Client: The target is the X-Tfes XVIPCD domain-containing protein from Stenotrophomonas.

Target sequence: MMDQVSRGVASLDAAHGRTPDETSERMCGSLFCLAKENGLSRVDHVLLSQANEQGHAGTNVFVVQGDPSDPAHLRASMPTAVAAQTPVSESMEQAQQISQSQQQVAVQEQSQVQEQQAVVQRMG

Starting nanobody: QVQLQESGGGLVQPGGSLRLSCAASGTPFPFLNSGWYRQAPGKERELVASISLFNLTKYAESVEGRFTISRDNVKNTLYLQMNSLKPEDTAMYYCRDDVFGSWGQGTQVTVSS

Backbone model:
Amino acid sequence: MMDQVSRGVASLDAAHGRTPDETSERMCGSLFCLAKENGLSRVDHVLLSQANEQGHAGTNVFVVQGDPSDPAHLRASMPTAVAAQTPVSESMEQAQQISQSQQQVAVQEQSQVQEQQAVVQRMG
Amino acid sequence: QVQLQESGGGLVQPGGSLRLSCAASGTPFPFLNSGWYRQAPGKERELVASISLFNLTKYAESVEGRFTISRDNVKNTLYLQMNSLKPEDTAMYYCRDDVFGSWGQGTQVTVSS
Repeated sequence: MMDQVSRGVASLDAAHGRTPDETSERMCGSLFCLAKENGLSRVDHVLLSQANEQGHAGTNVFVVQGDPSDPAHLRASMPTAVAAQTPVSESMEQAQQISQSQQQVAVQEQSQVQEQQAVVQRMG
Repeated sequence: QVQLQESGGGLVQPGGSLRLSCAASGTPFPFLNSGWYRQAPGKERELVASISLFNLTKYAESVEGRFTISRDNVKNTLYLQMNSLKPEDTAMYYCRDDVFGSWGQGTQVTVSS
């Protein structure tokens, strides 16, 4: 996932005549965390929002799983300024917390199955 | 907790080569931003080489052209290829994962005739 995010961020940099820098690294960390929080298993595109009457182009940044023209695609967004400013270490700490929470839920579900099996055996 | 373990150090003659390896455990994404550092006796630890998320590398002036940093995301390993070694390269070498702030225990490199 991170390789896909970094490729997408590098593509945005190139489209704007920029080389990757520390801001680009912060973007990678933030978008990796965003994708994990929103249940993406891969990132196929990294896109900026288009201009509208309320904001300039690039106000938000998107991670996309699937073809954007496919109504079944997955996407999530966050403000570009936040993504660009959040330290990589903070983003990776959040990603670890998401993984730990997912592991804790799996353990709890496993314990509930074991308790249900024990009750069935006792009744049987 | 991210744990790092260096290997590949040793005694070598001037002009020789060594390849250092750093193996990581405790995370699925080690070495996003990472580097090799060294510390000679009585001196401060200094950066030798770094590699970024975008595979951009940076080297200390004293090792540029002789040392090469790389990583293998399949093996979760960071490398330092050290060529044309000189006595002034003698030091304890440490790998670091900059994202997690983790250090290895170090591997000794000694360049002596």

Consultant: Every structure and outcome here is computed, with no binding measured.

Client: Numbering each chain sequentially, what does Val99→Met do in the binder's CDR3?

Consultant: Val99 rests against target Val88 and Met92. The variant is predicted to bind worse and cannot be placed reliably. Methionine may be too long for this spot.

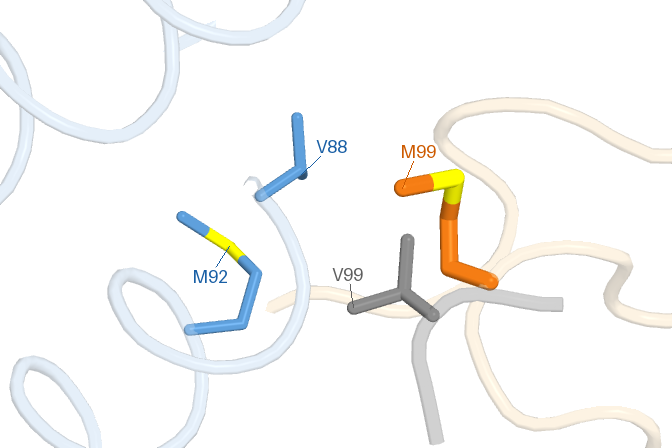
Val99→Met near target Val88 and Met92, with the old side chain gray, the new one orange and target residues blue. Each close-up shows one of several predicted models, with close polar atoms joined by dashes; only those that persist from model to model count as bonds in the text.

Client: And Phe100→Thr, next door?

Consultant: Binder Phe100 has no consistent target contact. Even so, threonine scores below it, with an uncertain binding position. The contacts don't explain why.

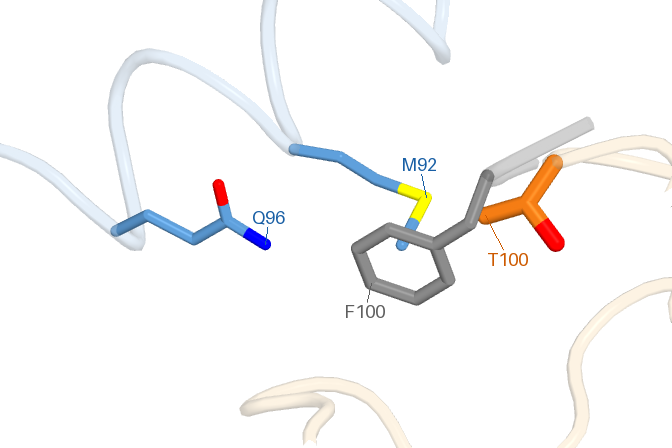
Phe100→Thr with target Met92 and Gln96.

Client: What about Ser52→Gly + Leu56→Ala + Val99→Glu?

Consultant: In CDR2, Ser52 grazes target Glu25 and Leu56 grazes target Pro20, while Val99 meets target Val88 and Met92. The combination is predicted to destabilize the complex greatly, leaving no dependable placement. A charge against nonpolar neighbors could be costly, but no substitution is isolated.

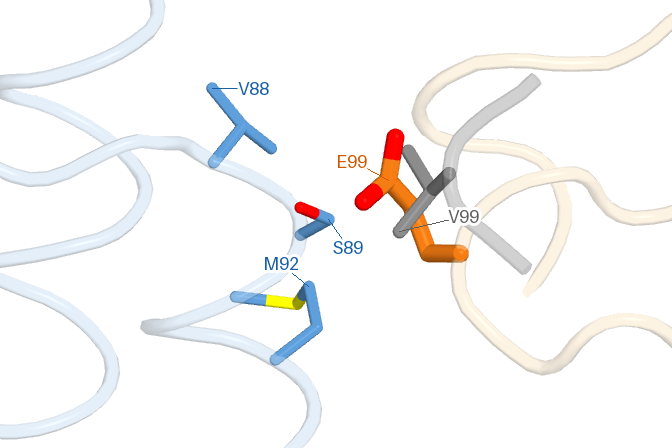
Val99→Glu with target Val88, Ser89 and Met92.

Client: How does Phe100→Gln fare?

Consultant: It replaces the same ring, which lacks a regular partner, and is inferior by the score. The docking is unresolved. Perhaps the ring supports the loop's shape.

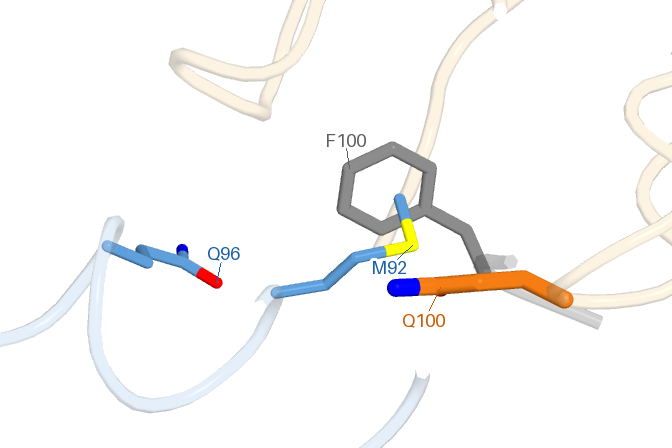
Phe100→Gln with target Met92 and Gln96.

Client: Take Phe29→Val + Phe54→Ser + Val99→Leu.

Consultant: Phe29, in CDR1, leans on target Phe32, and Val99 on target Val88 and Met92. Phe54, in CDR2, nestles among target Ser6, Ala10, Pro20, Ser24, Glu25 and Cys28. Predicted binding is far worse, with no clear arrangement. Losing two rings probably sacrifices much packing, though Leu99 may contribute.

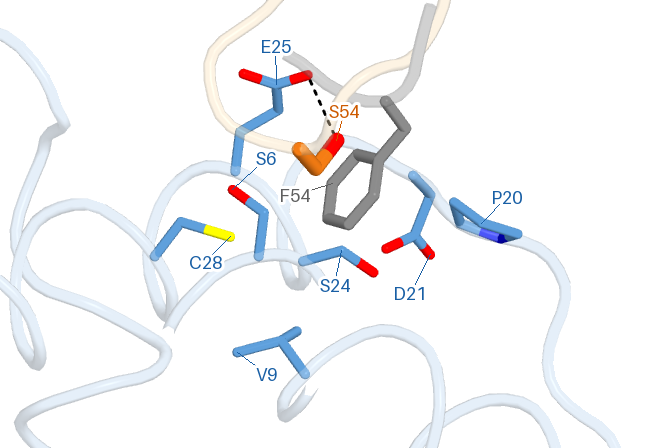
Phe54→Ser with target Ser6, Pro20, Ser24, Glu25 and Cys28.

Client: And Phe100→His?

Consultant: Phe100, still without a steady contact, gives way to a smaller, polar ring. This scores far below the starting design, and its placement is doubtful. Aromaticity alone seems insufficient.

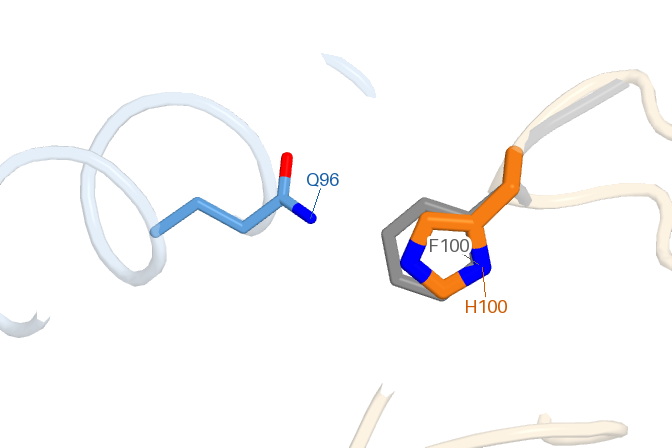
Phe100→His, laid onto the earlier design's pose, with target Gln96.

Client: What happens with Asp98→Arg?

Consultant: Asp98, in CDR3, makes no lasting target contact. The variant is predicted to bind far better and becomes the current lead. Arg98 makes none either, but binder Leu53 gains a backbone hydrogen bond to target Glu25, and binder Phe100 now reaches target Ser89. The charge reversal may act indirectly, through loop shape or overall electrostatics.

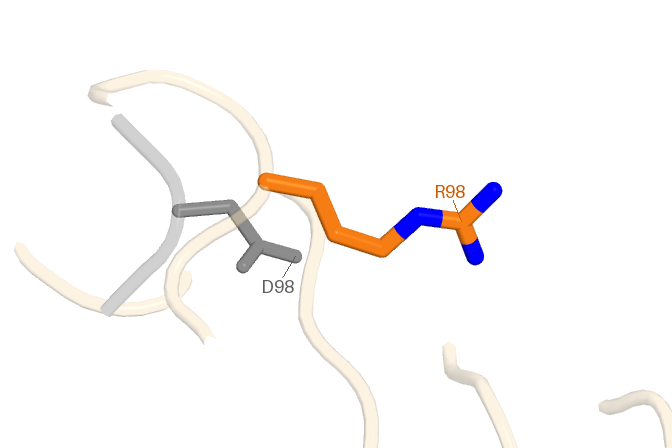
Asp98→Arg, with no target residue close enough to draw.

Client: With Arg98 carried forward, what of Phe29→Trp + Ser52→Thr + Val99→Met?

Consultant: Phe29 now touches target Phe32, Met92, Ala95 and Gln96. Ser52 brushes target Glu25, and Val99 meets target Val88 and Ser89. The variant is far inferior by the score and lacks a trustworthy placement. Met99 is a suspect, having scored lower alone, but the effects aren't separated.

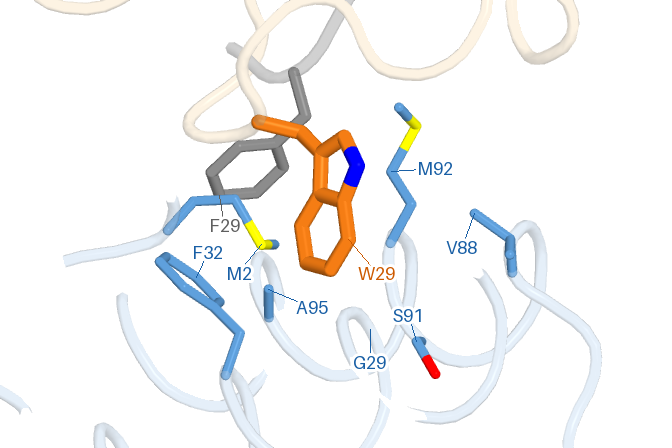
Phe29→Trp with target Phe32, Val88, Met92 and Ala95.

Client: And Phe100→Leu?

Consultant: In the current lead, Phe100 lies against target Ser89 and Met92. Leucine is predicted to destabilize the complex greatly, and keeps only Met92. CDR1 trades some contacts for others, and binder Leu53 loses its hydrogen bond. All the replacements tried suggest that this position needs both bulk and a nonpolar ring.

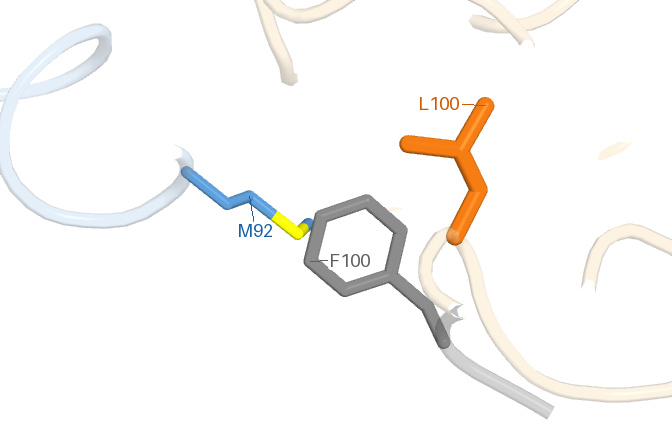
Phe100→Leu with target Met92, the old binder laid onto the new pose.

Client: What about Leu53→Ala + Phe54→Leu + Val99→Ile?

Consultant: Leu53 touches target Met2, Glu25 and Cys28. Phe54 fills its pocket, which now includes target Val9, and Val99 meets target Val88 and Ser89. The variant scores far below the current lead, with no settled docking. Shrinking both CDR2 residues plausibly leaves gaps, though Ile99 could matter too.

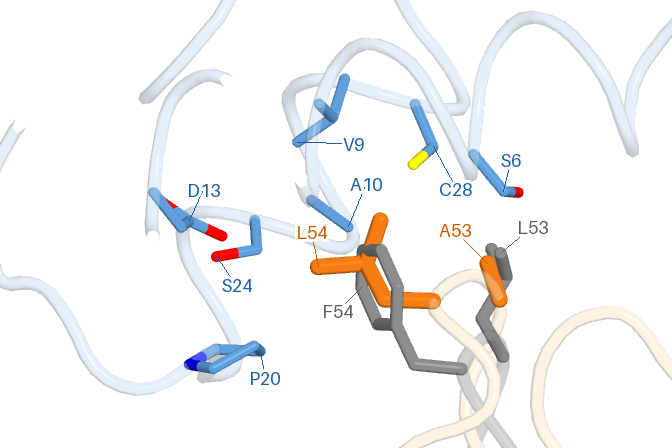
Phe54→Leu + Leu53→Ala with target Ser6, Val9, Ala10, Pro20, Ser24 and Cys28.

Client: How does Val99→Met alone do alongside Arg98?

Consultant: Valine sits against target Val88 and Ser89. With methionine, binding is predicted to be far worse and the placement is unreliable. Room against that target helix may be limited.

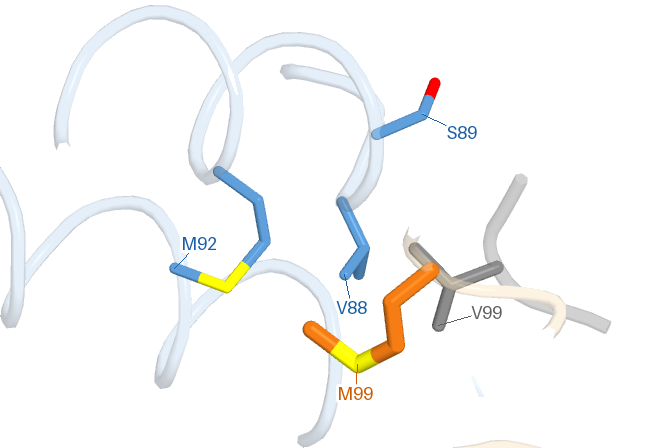
Val99→Met with target Val88, Ser89 and Met92.

Client: And Pro28→Gln + Phe29→Trp + Ser34→Ala, all in CDR1?

Consultant: Pro28 touches target Gln96, and Phe29 touches target Phe32, Met92, Ala95 and Gln96. Ser34 has no regular partner. Together the substitutions are predicted to stabilize the complex, and all three enter the current lead. Gln28 hydrogen-bonds to target Ser99, Trp29 keeps the old contacts and adds target Lys36, and Ala34 stays out of contact. The new bond and broader ring may both help, but neither can be credited separately.

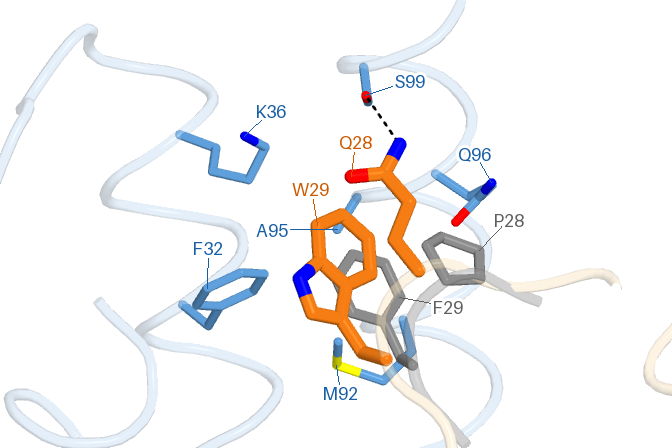
Phe29→Trp + Pro28→Gln with target Phe32, Lys36, Met92, Ala95, Gln96 and Ser99.

Client: What does Val99→Met do in this background?

Consultant: Val99 still meets target Val88 and Ser89. The variant is far inferior by the score, again without a credible placement. The altered CDR1 apparently doesn't offset the longer side chain.

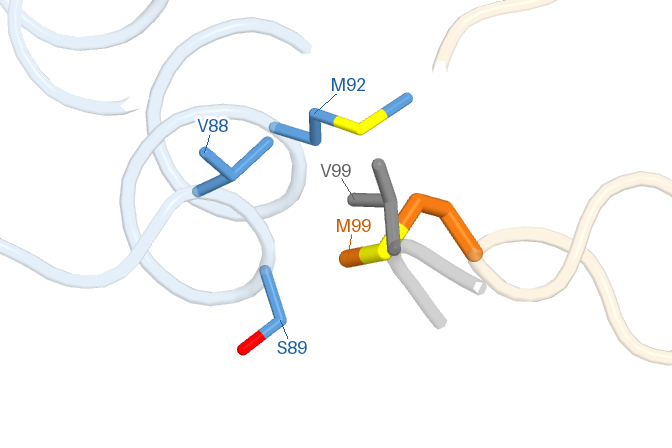
Val99→Met beside target Val88, Ser89 and Met92.

Client: And Leu53→Phe?

Consultant: Leu53 contacts target Met2, Glu25 and Cys28, and its backbone bonds to Glu25. Phenylalanine is predicted to bind far worse. It keeps all of those and adds target Val88, but binder Phe54 loses target Val9. The extra bulk may nudge its neighbor out of position.

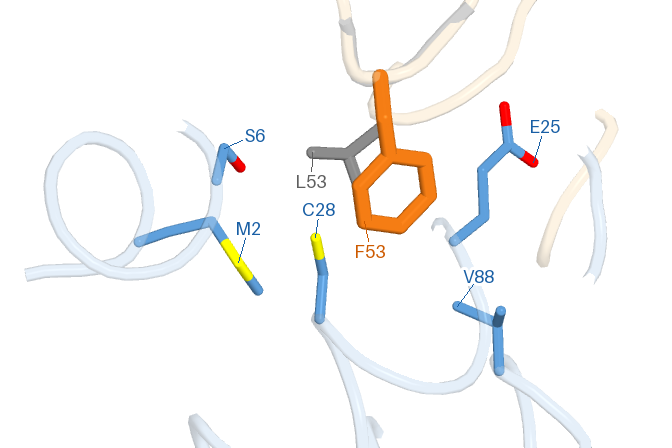
Leu53→Phe with target Met2, Glu25, Cys28 and Val88.

Client: Take Asn33→His + Leu56→Val + Val99→Gly.

Consultant: Asn33, in CDR1, hydrogen-bonds to target Glu25. Leu56 skims target Pro20, and Val99 meets target Val88 and Ser89. This set scores far below the current lead, and where it docks is unclear. Disturbing the hydrogen bond or removing valine's packing could each be responsible.

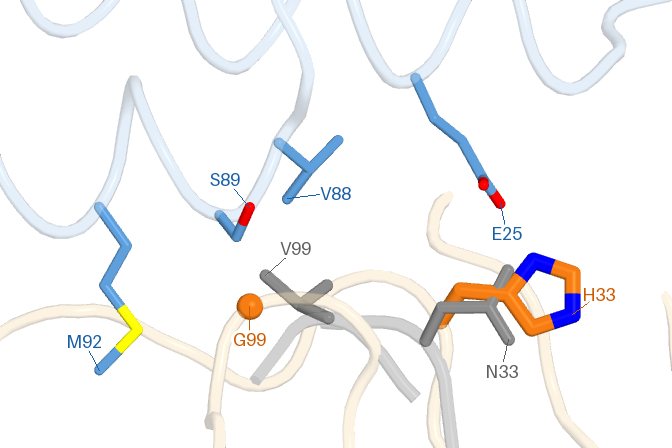
Val99→Gly + Asn33→His with target Glu25, Val88, Ser89 and Met92.

Client: What about Phe54→Tyr?

Consultant: Phe54 sits among target Ser6, Val9, Ala10, Pro20, Ser24, Glu25 and Cys28. The added hydroxyl is predicted to destabilize the complex greatly. Tyr54 loses Val9 and Ala10, although binder Gln28 gains a backbone bond to target Gln96. The pocket's nonpolar end probably suits a plain phenyl ring.

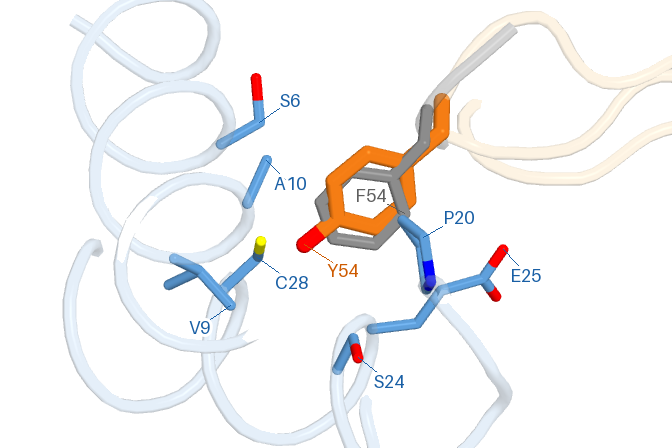
Phe54→Tyr with target Ser6, Val9, Ala10, Pro20, Ser24, Glu25 and Cys28.

Client: And Thr27→His?

Consultant: Thr27, in CDR1, only brushes target Gln96. Histidine is superior by the score and joins the current lead. It lies against target Met92 and Gln96 and hydrogen-bonds to the Met92 backbone. Binder Gln28 also gains a backbone bond to Gln96, and binder Phe100 reaches target Glu93. The longer polar side chain seems to bridge a gap to this helix.

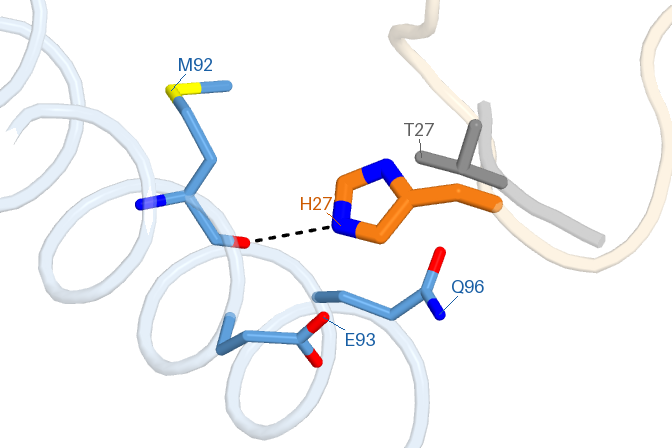
Thr27→His with target Met92, Glu93 and Gln96.

Client: What of Gly26→Gln + Gln28→Phe + Phe54→Trp?

Consultant: The backbones of Gly26 and Gln28 bond to target Gln96, Gln28 also bonds to target Ser99, and Phe54 occupies its pocket. The variant is predicted to bind far worse. Gln26 loses contact, and Phe28 merely rests on Gln96. Trp54 bonds to the target Ser6 backbone but loses Val9 and Ala10, while binder Leu53 trades target Glu25 for Ser6. Lost hydrogen bonds and a poorer pocket fit may share the cost.

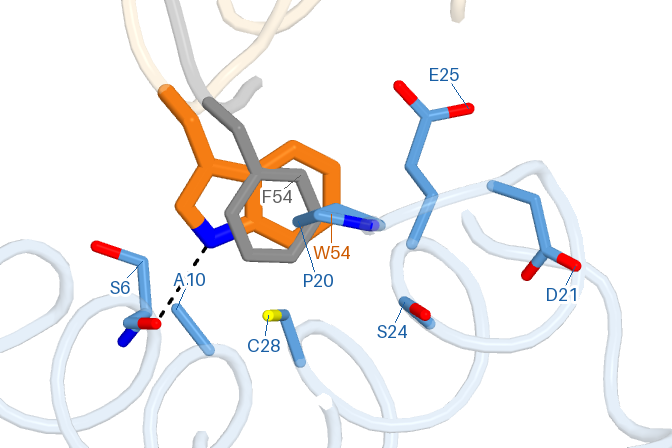
Phe54→Trp with target Ser6, Ala10, Pro20, Ser24, Glu25 and Cys28.

Client: Which design is best overall?

Consultant: The one carrying Thr27→His + Pro28→Gln + Phe29→Trp + Ser34→Ala + Asp98→Arg. It scores far above the start, and its predicted interface is confident.

Final sequence: QVQLQESGGGLVQPGGSLRLSCAASGHQWPFLNAGWYRQAPGKERELVASISLFNLTKYAESVEGRFTISRDNVKNTLYLQMNSLKPEDTAMYYCRDRVFGSWGQGTQVTVSS

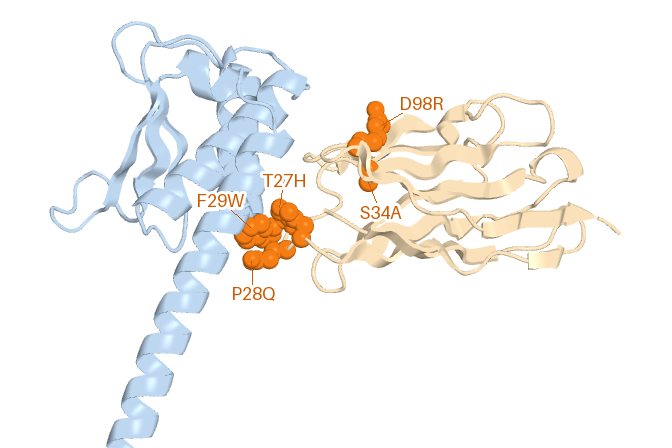
The final complex, with the target pale blue, the binder pale orange and side chains that differ from the start as orange spheres.

Client: What does this target want from a binder?

Consultant: The predictions favor a CDR1 that hydrogen-bonds along the target helix bearing Met92, Gln96 and Ser99, through Gly26, His27 and Gln28. Beside them, a large aromatic at binder position 29 covers target Phe32 and Ala95, and binder Leu32 meets target Met2 and Met92.

Target Glu25 takes hydrogen bonds from binder Asn33 and the Leu53 backbone. In CDR2, the predictions favor leucine at 53 and phenylalanine at 54, reaching target Val9 and Ala10. In CDR3, they favor arginine over aspartate at 98, compact valine at 99 against target Val88, and phenylalanine at 100 against target Ser89, Met92 and Glu93.

They argue against extra bulk at binder positions 53 and 54, methionine at 99, and smaller or polar residues at 100. An added contact can still accompany a lower score, so check what the neighboring residues lose.